# Fitting a nanobody to a charged helix and an exposed backbone edge

The chemical problem at this site was that much of it would be content in water. It offered a helix lined with glutamate, arginine and lysine, beside a loop and strand with exposed backbone groups and a few hydrophobic side chains. A binder covering such a surface has to replace the hydrogen bonds of the water it displaces.

The target was the putative Se/S carrier protein-like domain-containing protein from a Coriobacteriales bacterium, possibly just one domain of it. However plausible they seem, all structures and binding effects here were computed, not measured.

Target sequence: MTNFYVLFESHTYGMALYRYCRDRNICVRISPTPRAASVCCGMSLLVSPEDIEAVRKCIEESGIAVLKVVELPQQINPKRDIYC

Starting nanobody: QVQLQESGGGLVQAGGSLRLSCAASGRTEILFITGWFRQAPGKEREFVATIIRFLGRTYYTDSVKGRFTISRDNAKNTVYLQMNSLKPDDTAVYYCAADLGATTGIYYPSYYDYWGQGTQVTVSS

Numbering runs sequentially along each chain and follows no antibody scheme. Residues belong to the nanobody unless marked as the target's, and the template means the best design at the time.

## The helix face and the neighboring strand

The first design put tyrosine in place of Phe54 and alanine in place of Thr104. Its predicted binding outlook was strongly positive, and it became the template. In CDR2, Tyr54 lay against target Glu53, Arg56 and Lys57 as phenylalanine had, its hydroxyl perhaps better suited to those charged surroundings. In CDR3, Ala104 gave up a side-chain hydrogen bond to target Val66 but kept the backbone one. Arg57 gained packing on target Glu60 and Thr103 a bond to target Ile64, while Arg53 lost its salt bridge to target Glu53.

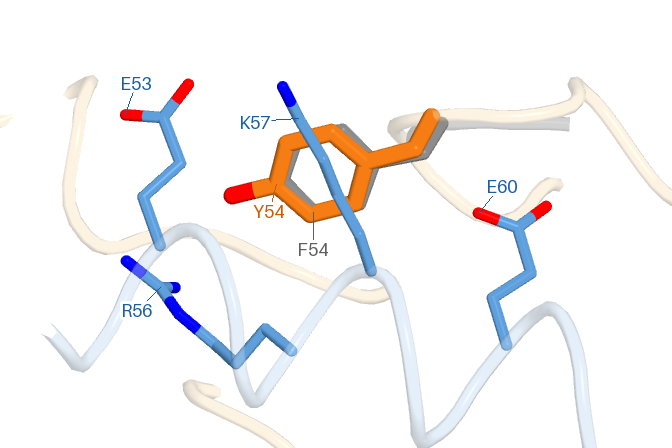
Tyrosine (orange) in place of Phe54 (gray), with target Glu53, Arg56, Lys57 and Glu60 in blue. In every panel, a dashed line is a polar contact in that particular model; the description keeps to bonds found in a majority of the models.

Tyrosine in place of Gly101, with glycine in place of Ala104, was predicted to be highly unfavorable for binding. No reliable complex emerged. Gly101 had sat near target Ile59, Val66 and Val69, so a ring may have crowded that spot, while the new glycine may have loosened CDR3.

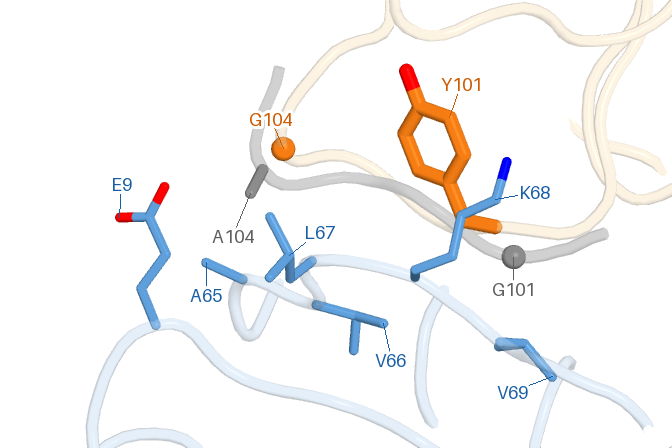
Tyrosine in place of Gly101 and glycine in place of Ala104, near target Glu9 and Ala65 through Val69.

With leucine in place of Ile52, lysine in place of Arg53, arginine in place of Tyr108 and phenylalanine in place of Tyr111, the next variant was a stronger predicted binder and became the template. Leu52 still rested on target Glu60 and Phe111 on target Leu67, while positions 53 and 108 had little or no contact. The contacts did not explain the gain.

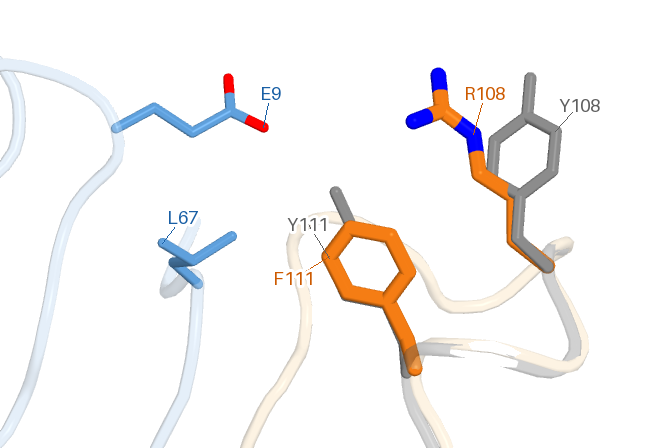
Phenylalanine in place of Tyr111 and arginine in place of Tyr108, with target Glu9 and Leu67.

For asparagine in place of Leu55, phenylalanine in place of Leu100 and proline in place of Ala102, the computed verdict was severely detrimental. Phe100 reached more of the target and Asn55 added a hydrogen bond to target Glu60. However, position 55 stopped packing on target Glu61, and Gly56 and Arg57 lost their bonds to target Glu60, suggesting that a disturbed CDR2 network outweighed the additions.

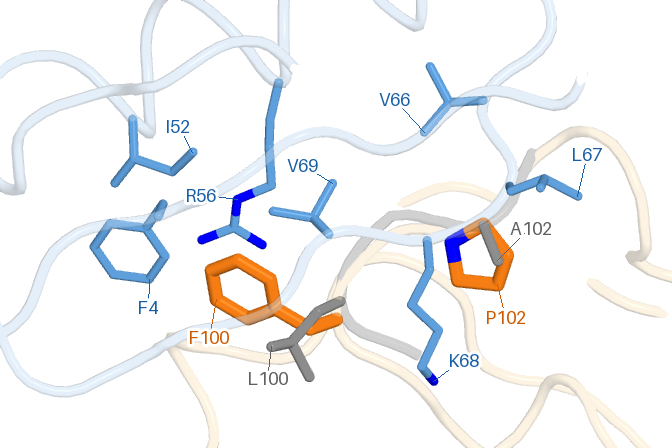
Phenylalanine in place of Leu100 and proline in place of Ala102, with target Phe4, Ile52, Arg56 and Val66 through Val69.

Swapped into the template, asparagine in place of Phe32, phenylalanine in place of Leu52, lysine in place of Tyr54 and phenylalanine in place of Ala104 greatly impaired predicted binding. The nanobody could not be placed reliably. One possible cause was removal of both rings that had covered the helix around target Arg56.

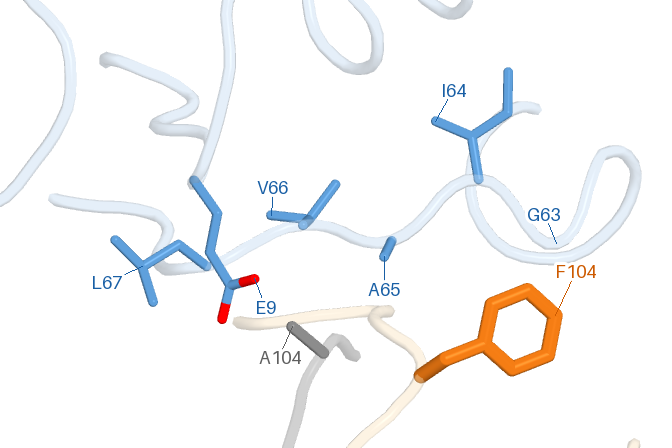
Phenylalanine in place of Ala104, laid onto the template's pose beside target Glu9 and Gly63 through Leu67.

Next came phenylalanine in place of Leu100 and tyrosine in place of Phe111. Predicted binding was essentially unaffected, and the template stayed. Phe100 extended its packing from target Val69 to target Phe4, Ile52 and Arg56, and Tyr111 bonded to target Glu9. Lys53 paired with target Glu53 but also approached the like-charged target Arg56, which may have offset the gains.

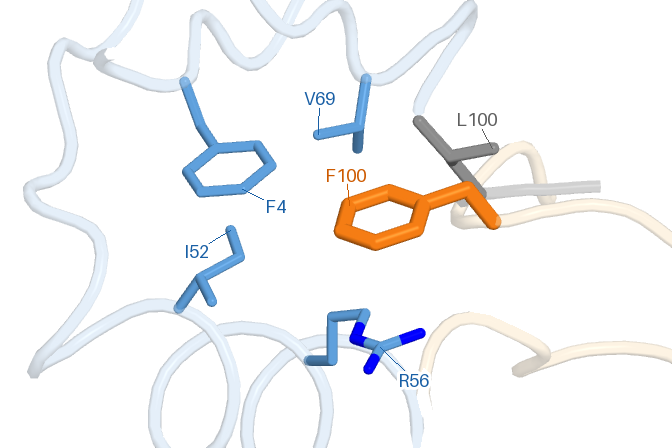
Phenylalanine in place of Leu100, among target Phe4, Ile52, Arg56 and Val69.

## CDR1 and the flanks of the site

With serine in place of Glu29, alanine in place of Ile33 and serine in place of Ala102, the predicted outlook was positive, and this design became the template. Ala102 had only grazed the strand, whereas Ser102 hydrogen-bonded to the backbone of target Leu67. A small hydroxyl suits exposed backbone, although the other mutations may have helped despite having little or no contact. The gain came even though Asp99 lost its salt bridge to target Lys68 and Leu100 its packing on target Val69.

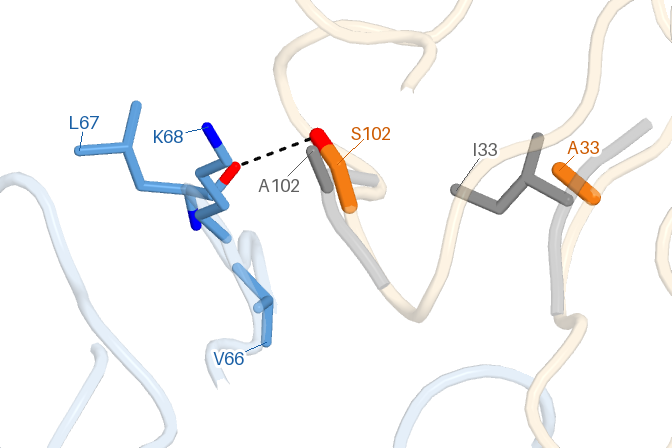
Serine in place of Ala102 and alanine in place of Ile33, with target Val66, Leu67 and Lys68.

Valine in place of Arg27, with tyrosine in place of Phe32, was computed to be very unfavorable. Valine could not keep the salt bridge to target Glu71. Tyr32 gained a bond to the backbone of target Glu60 but left target Ile59, so lost charge pairing and lost hydrophobic contact were both possible causes.

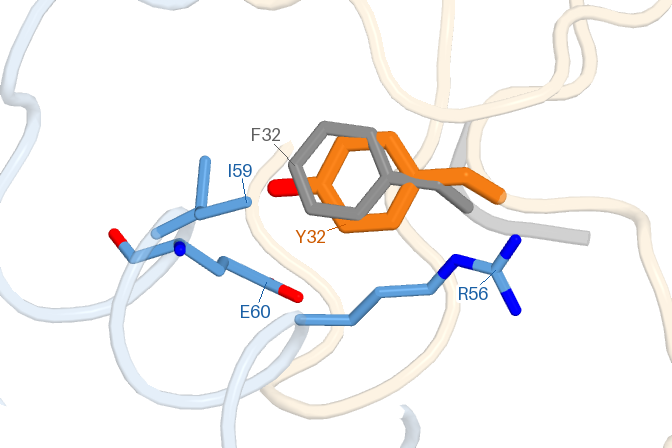
Tyrosine in place of Phe32, with target Arg56, Ile59 and Glu60.

The variant with methionine in place of Arg27, glutamate in place of Leu31, lysine in place of Leu52 and phenylalanine in place of Ala104 was a much weaker predicted binder. Its pose was uncertain. It had removed the partner of target Glu71 and added bulk beside target Val66, either of which might have hurt.

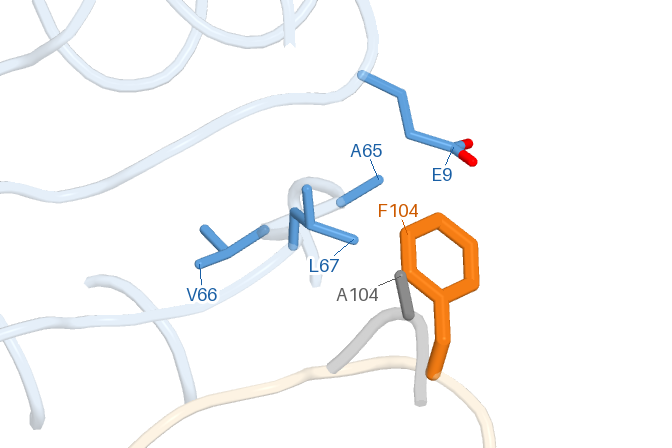
Phenylalanine in place of Ala104, with target Glu9, Ala65, Val66 and Leu67.

## CDR2 at the end of the helix

For arginine in place of Lys53, arginine in place of Tyr54, glycine in place of Arg57 and asparagine in place of Gly101, the modelled verdict was strongly detrimental. No dependable pose was found. Arg54 would have brought positive charge toward target Arg56 and Lys57, and Gly57 lacked the side chain that had bonded to the backbone of target Glu60 and Glu61.

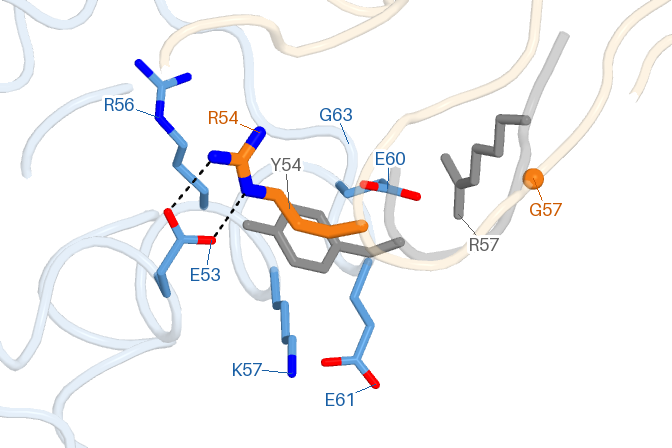
Arginine in place of Tyr54 and glycine in place of Arg57, with target Glu53, Arg56, Lys57, Glu60 and Glu61.

Introduced together, isoleucine in place of Phe32, proline in place of Leu52, threonine in place of Arg57 and valine in place of Phe111 sharply impaired predicted binding. All four original residues had packed against the target. The smaller replacements may have left gaps, but there was no trustworthy complex to confirm it.

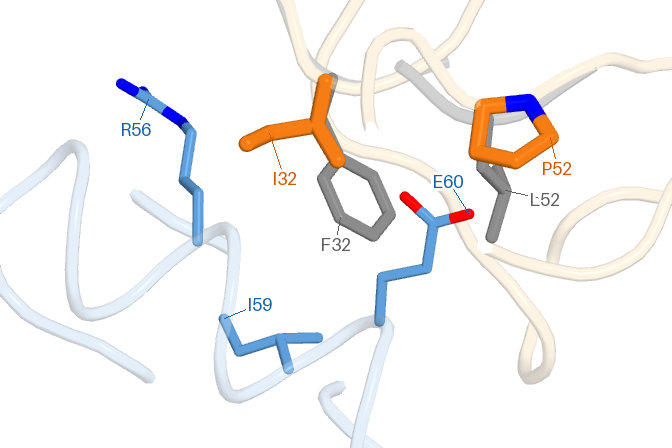
Isoleucine in place of Phe32 and proline in place of Leu52, laid onto the template's pose by target Arg56, Ile59 and Glu60.

Another design had phenylalanine in place of Tyr54, phenylalanine in place of Gly56 and valine in place of Leu100. Expected binding was diminished. The mutated positions kept their contacts, and Val100 added one with target Val69. Arg57, however, lost its packing on target Glu60 and its bond to target Glu61, hinting at a shift in CDR2.

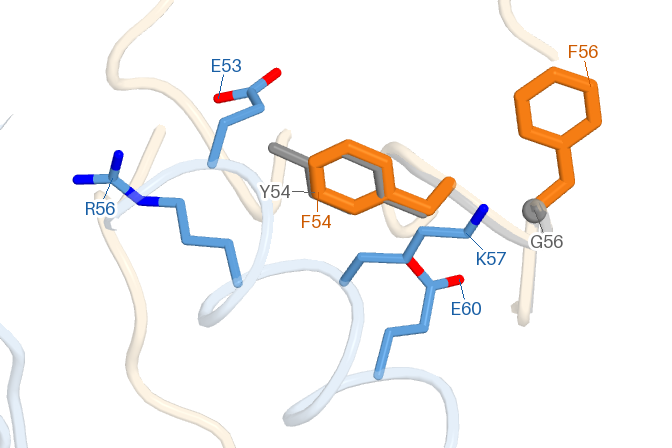
Phenylalanine in place of both Tyr54 and Gly56, with target Glu53, Arg56, Lys57 and Glu60.

## CDR3 and the contacts across the helix

Serine in place of Lys53, phenylalanine in place of Leu100 and glutamine in place of Thr103 gave a strongly negative predicted outlook. The binding mode was unresolved. Lys53 had made little contact and Phe100 had been tolerated once, so suspicion fell on losing the threonine hydroxyl that had bonded to the backbone of target Ile64 and Val66.

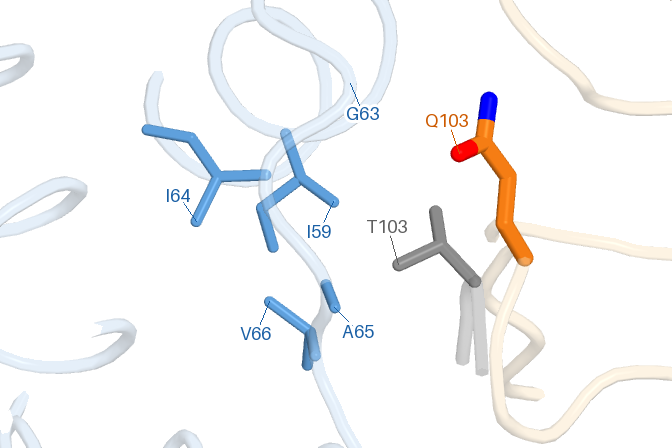
Glutamine in place of Thr103, with target Ile59 and Gly63 through Val66.

Lysine in place of Arg27, tryptophan in place of Tyr54 and valine in place of Leu100 were together very unfavorable for predicted binding. Lys27 still paired with target Glu71, Trp54 covered the same helix residues, and Val100 reached target Val69. These contacts left the large loss unexplained.

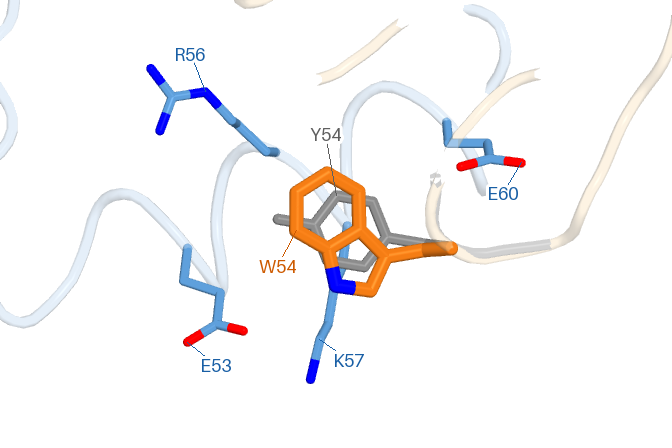
Tryptophan in place of Tyr54, with target Glu53, Arg56, Lys57 and Glu60.

Carrying valine in place of Ile30, alanine in place of Gly56 and phenylalanine in place of Gly101, the next design was modelled as a far weaker binder. Positions 30 and 56 kept their backbone bonds. Phe101 settled against target Lys68 and Val69, but Leu100 lost its backbone bond to target Arg56, as though the ring had displaced the loop.

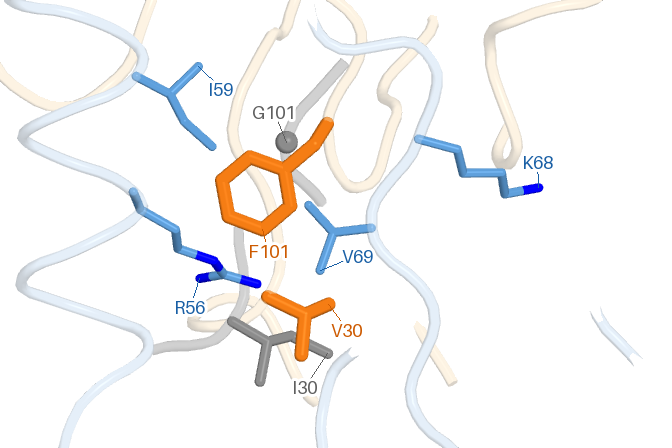
Phenylalanine in place of Gly101 and valine in place of Ile30, with target Arg56, Ile59, Lys68 and Val69.

On methionine in place of Phe32 and phenylalanine in place of Tyr54, the computed verdict was heavily detrimental. Both kept their partners, yet Arg57 again lost its packing on target Glu60 and its bond to target Glu61. This accompanied both returns to Phe54, suggesting that the tyrosine helped position CDR2, though no design isolated it.

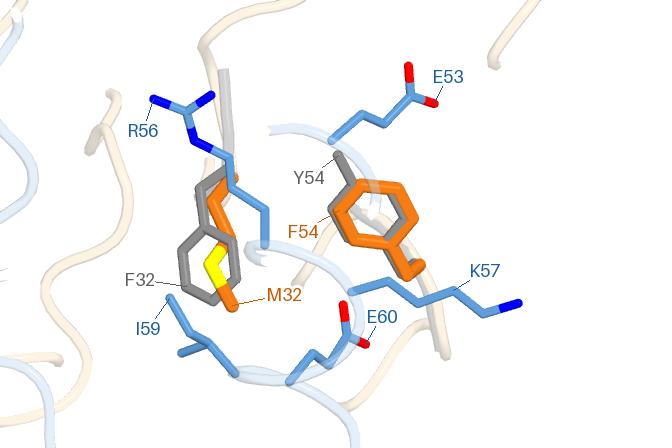
Phenylalanine in place of Tyr54 and methionine in place of Phe32, with target Glu53, Arg56, Lys57, Ile59 and Glu60.

Placed in the template, tyrosine in place of Leu31 and methionine in place of Leu100 greatly reduced predicted binding. Position 31 still only brushed target Arg56, and Met100 kept the backbone bond to that residue while adding contact with target Val69. Nothing in these contacts accounted for the drop.

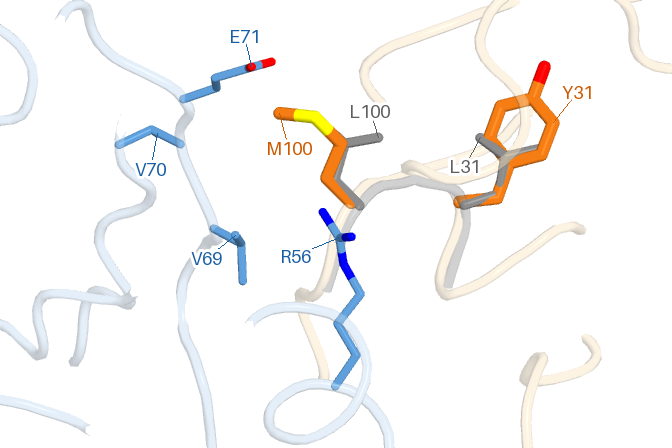
Methionine in place of Leu100 and tyrosine in place of Leu31, with target Arg56 and Val69 through Glu71.

A further design combined arginine in place of Lys53, phenylalanine in place of Leu100, tyrosine in place of Ser102 and serine in place of Gly105. Predicted binding was much diminished. Tyr102 leaned on target Val66 and Lys68 but forfeited the serine's bond to target Leu67, possibly a poor trade. Phe100 added packing on target Val69, while positions 53 and 105 remained peripheral.

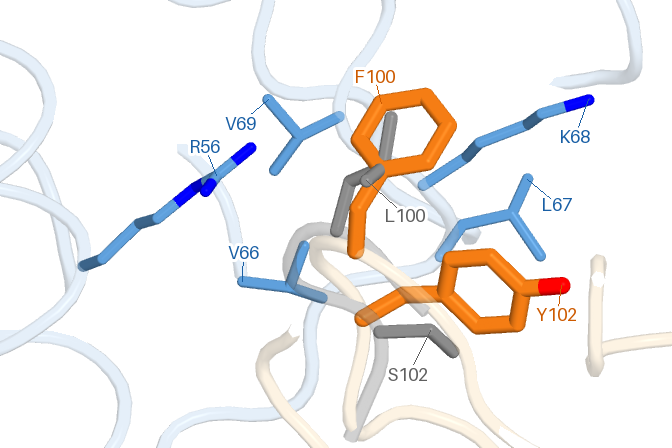
Tyrosine in place of Ser102 and phenylalanine in place of Leu100, with target Arg56 and Val66 through Val69.

With arginine in place of Lys53, proline in place of Tyr54 and glutamine in place of Ala104, the predicted outlook was negative. Gln104 added packing and hydrogen-bonded to target Glu9 and Leu67. That apparently did not make up for the helix side, where Arg53 made no lasting contact, Pro54 lost target Glu53 and Glu60, and Arg57 lost its bond to target Glu61.

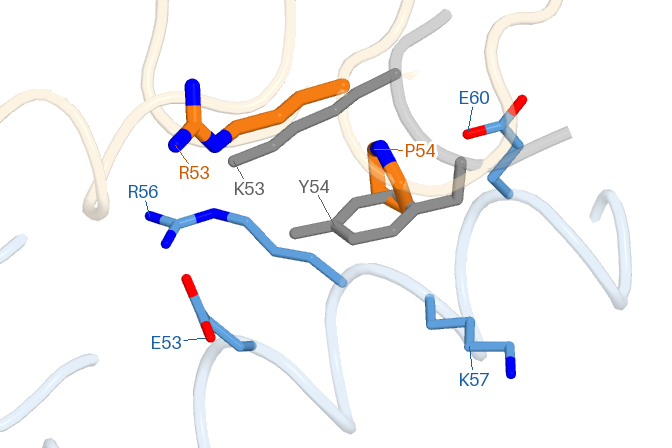
Proline in place of Tyr54 and arginine in place of Lys53, with target Glu53, Arg56, Lys57 and Glu60.

## The whole interface

The best design was the seventh, predicted to bind far better than the start. It had accumulated Ser29, Ala33, Leu52, Lys53, Tyr54, Ser102, Ala104, Arg108 and Phe111, and its modelled interface was confident.

Final sequence: QVQLQESGGGLVQAGGSLRLSCAASGRTSILFATGWFRQAPGKEREFVATILKYLGRTYYTDSVKGRFTISRDNAKNTVYLQMNSLKPDDTAVYYCAADLGSTAGIYRPSFYDYWGQGTQVTVSS

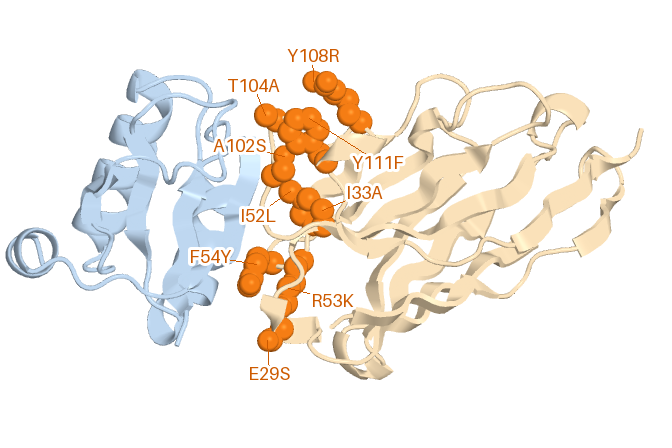
The final complex, with the target pale blue, the nanobody pale orange and side chains that differ from the start as orange spheres.

Because mutations always came in groups, preferences at single positions remained inferences. On the helix, the predictions favored aromatic cover from Phe32 and Tyr54, with aliphatic packing from Leu52 and Leu55. The backbone of residues 54 through 57 held target Glu60, the Arg57 side chain bonded to the helix backbone, and the backbones of Ile30 and Leu100 held target Arg56.

Along the loop and strand, the predictions favored small residues: glycine at 101, hydroxyls at 102 and 103 for the target's backbone, and alanine at 104. On the flanks they favored Arg27 opposite target Glu71 and a ring at 111 against target Leu67. They disfavored designs that put bulk at 101 through 104, placed positive charge at 54 or disturbed the network around target Glu60, and extra packing at 100 never came with an improvement.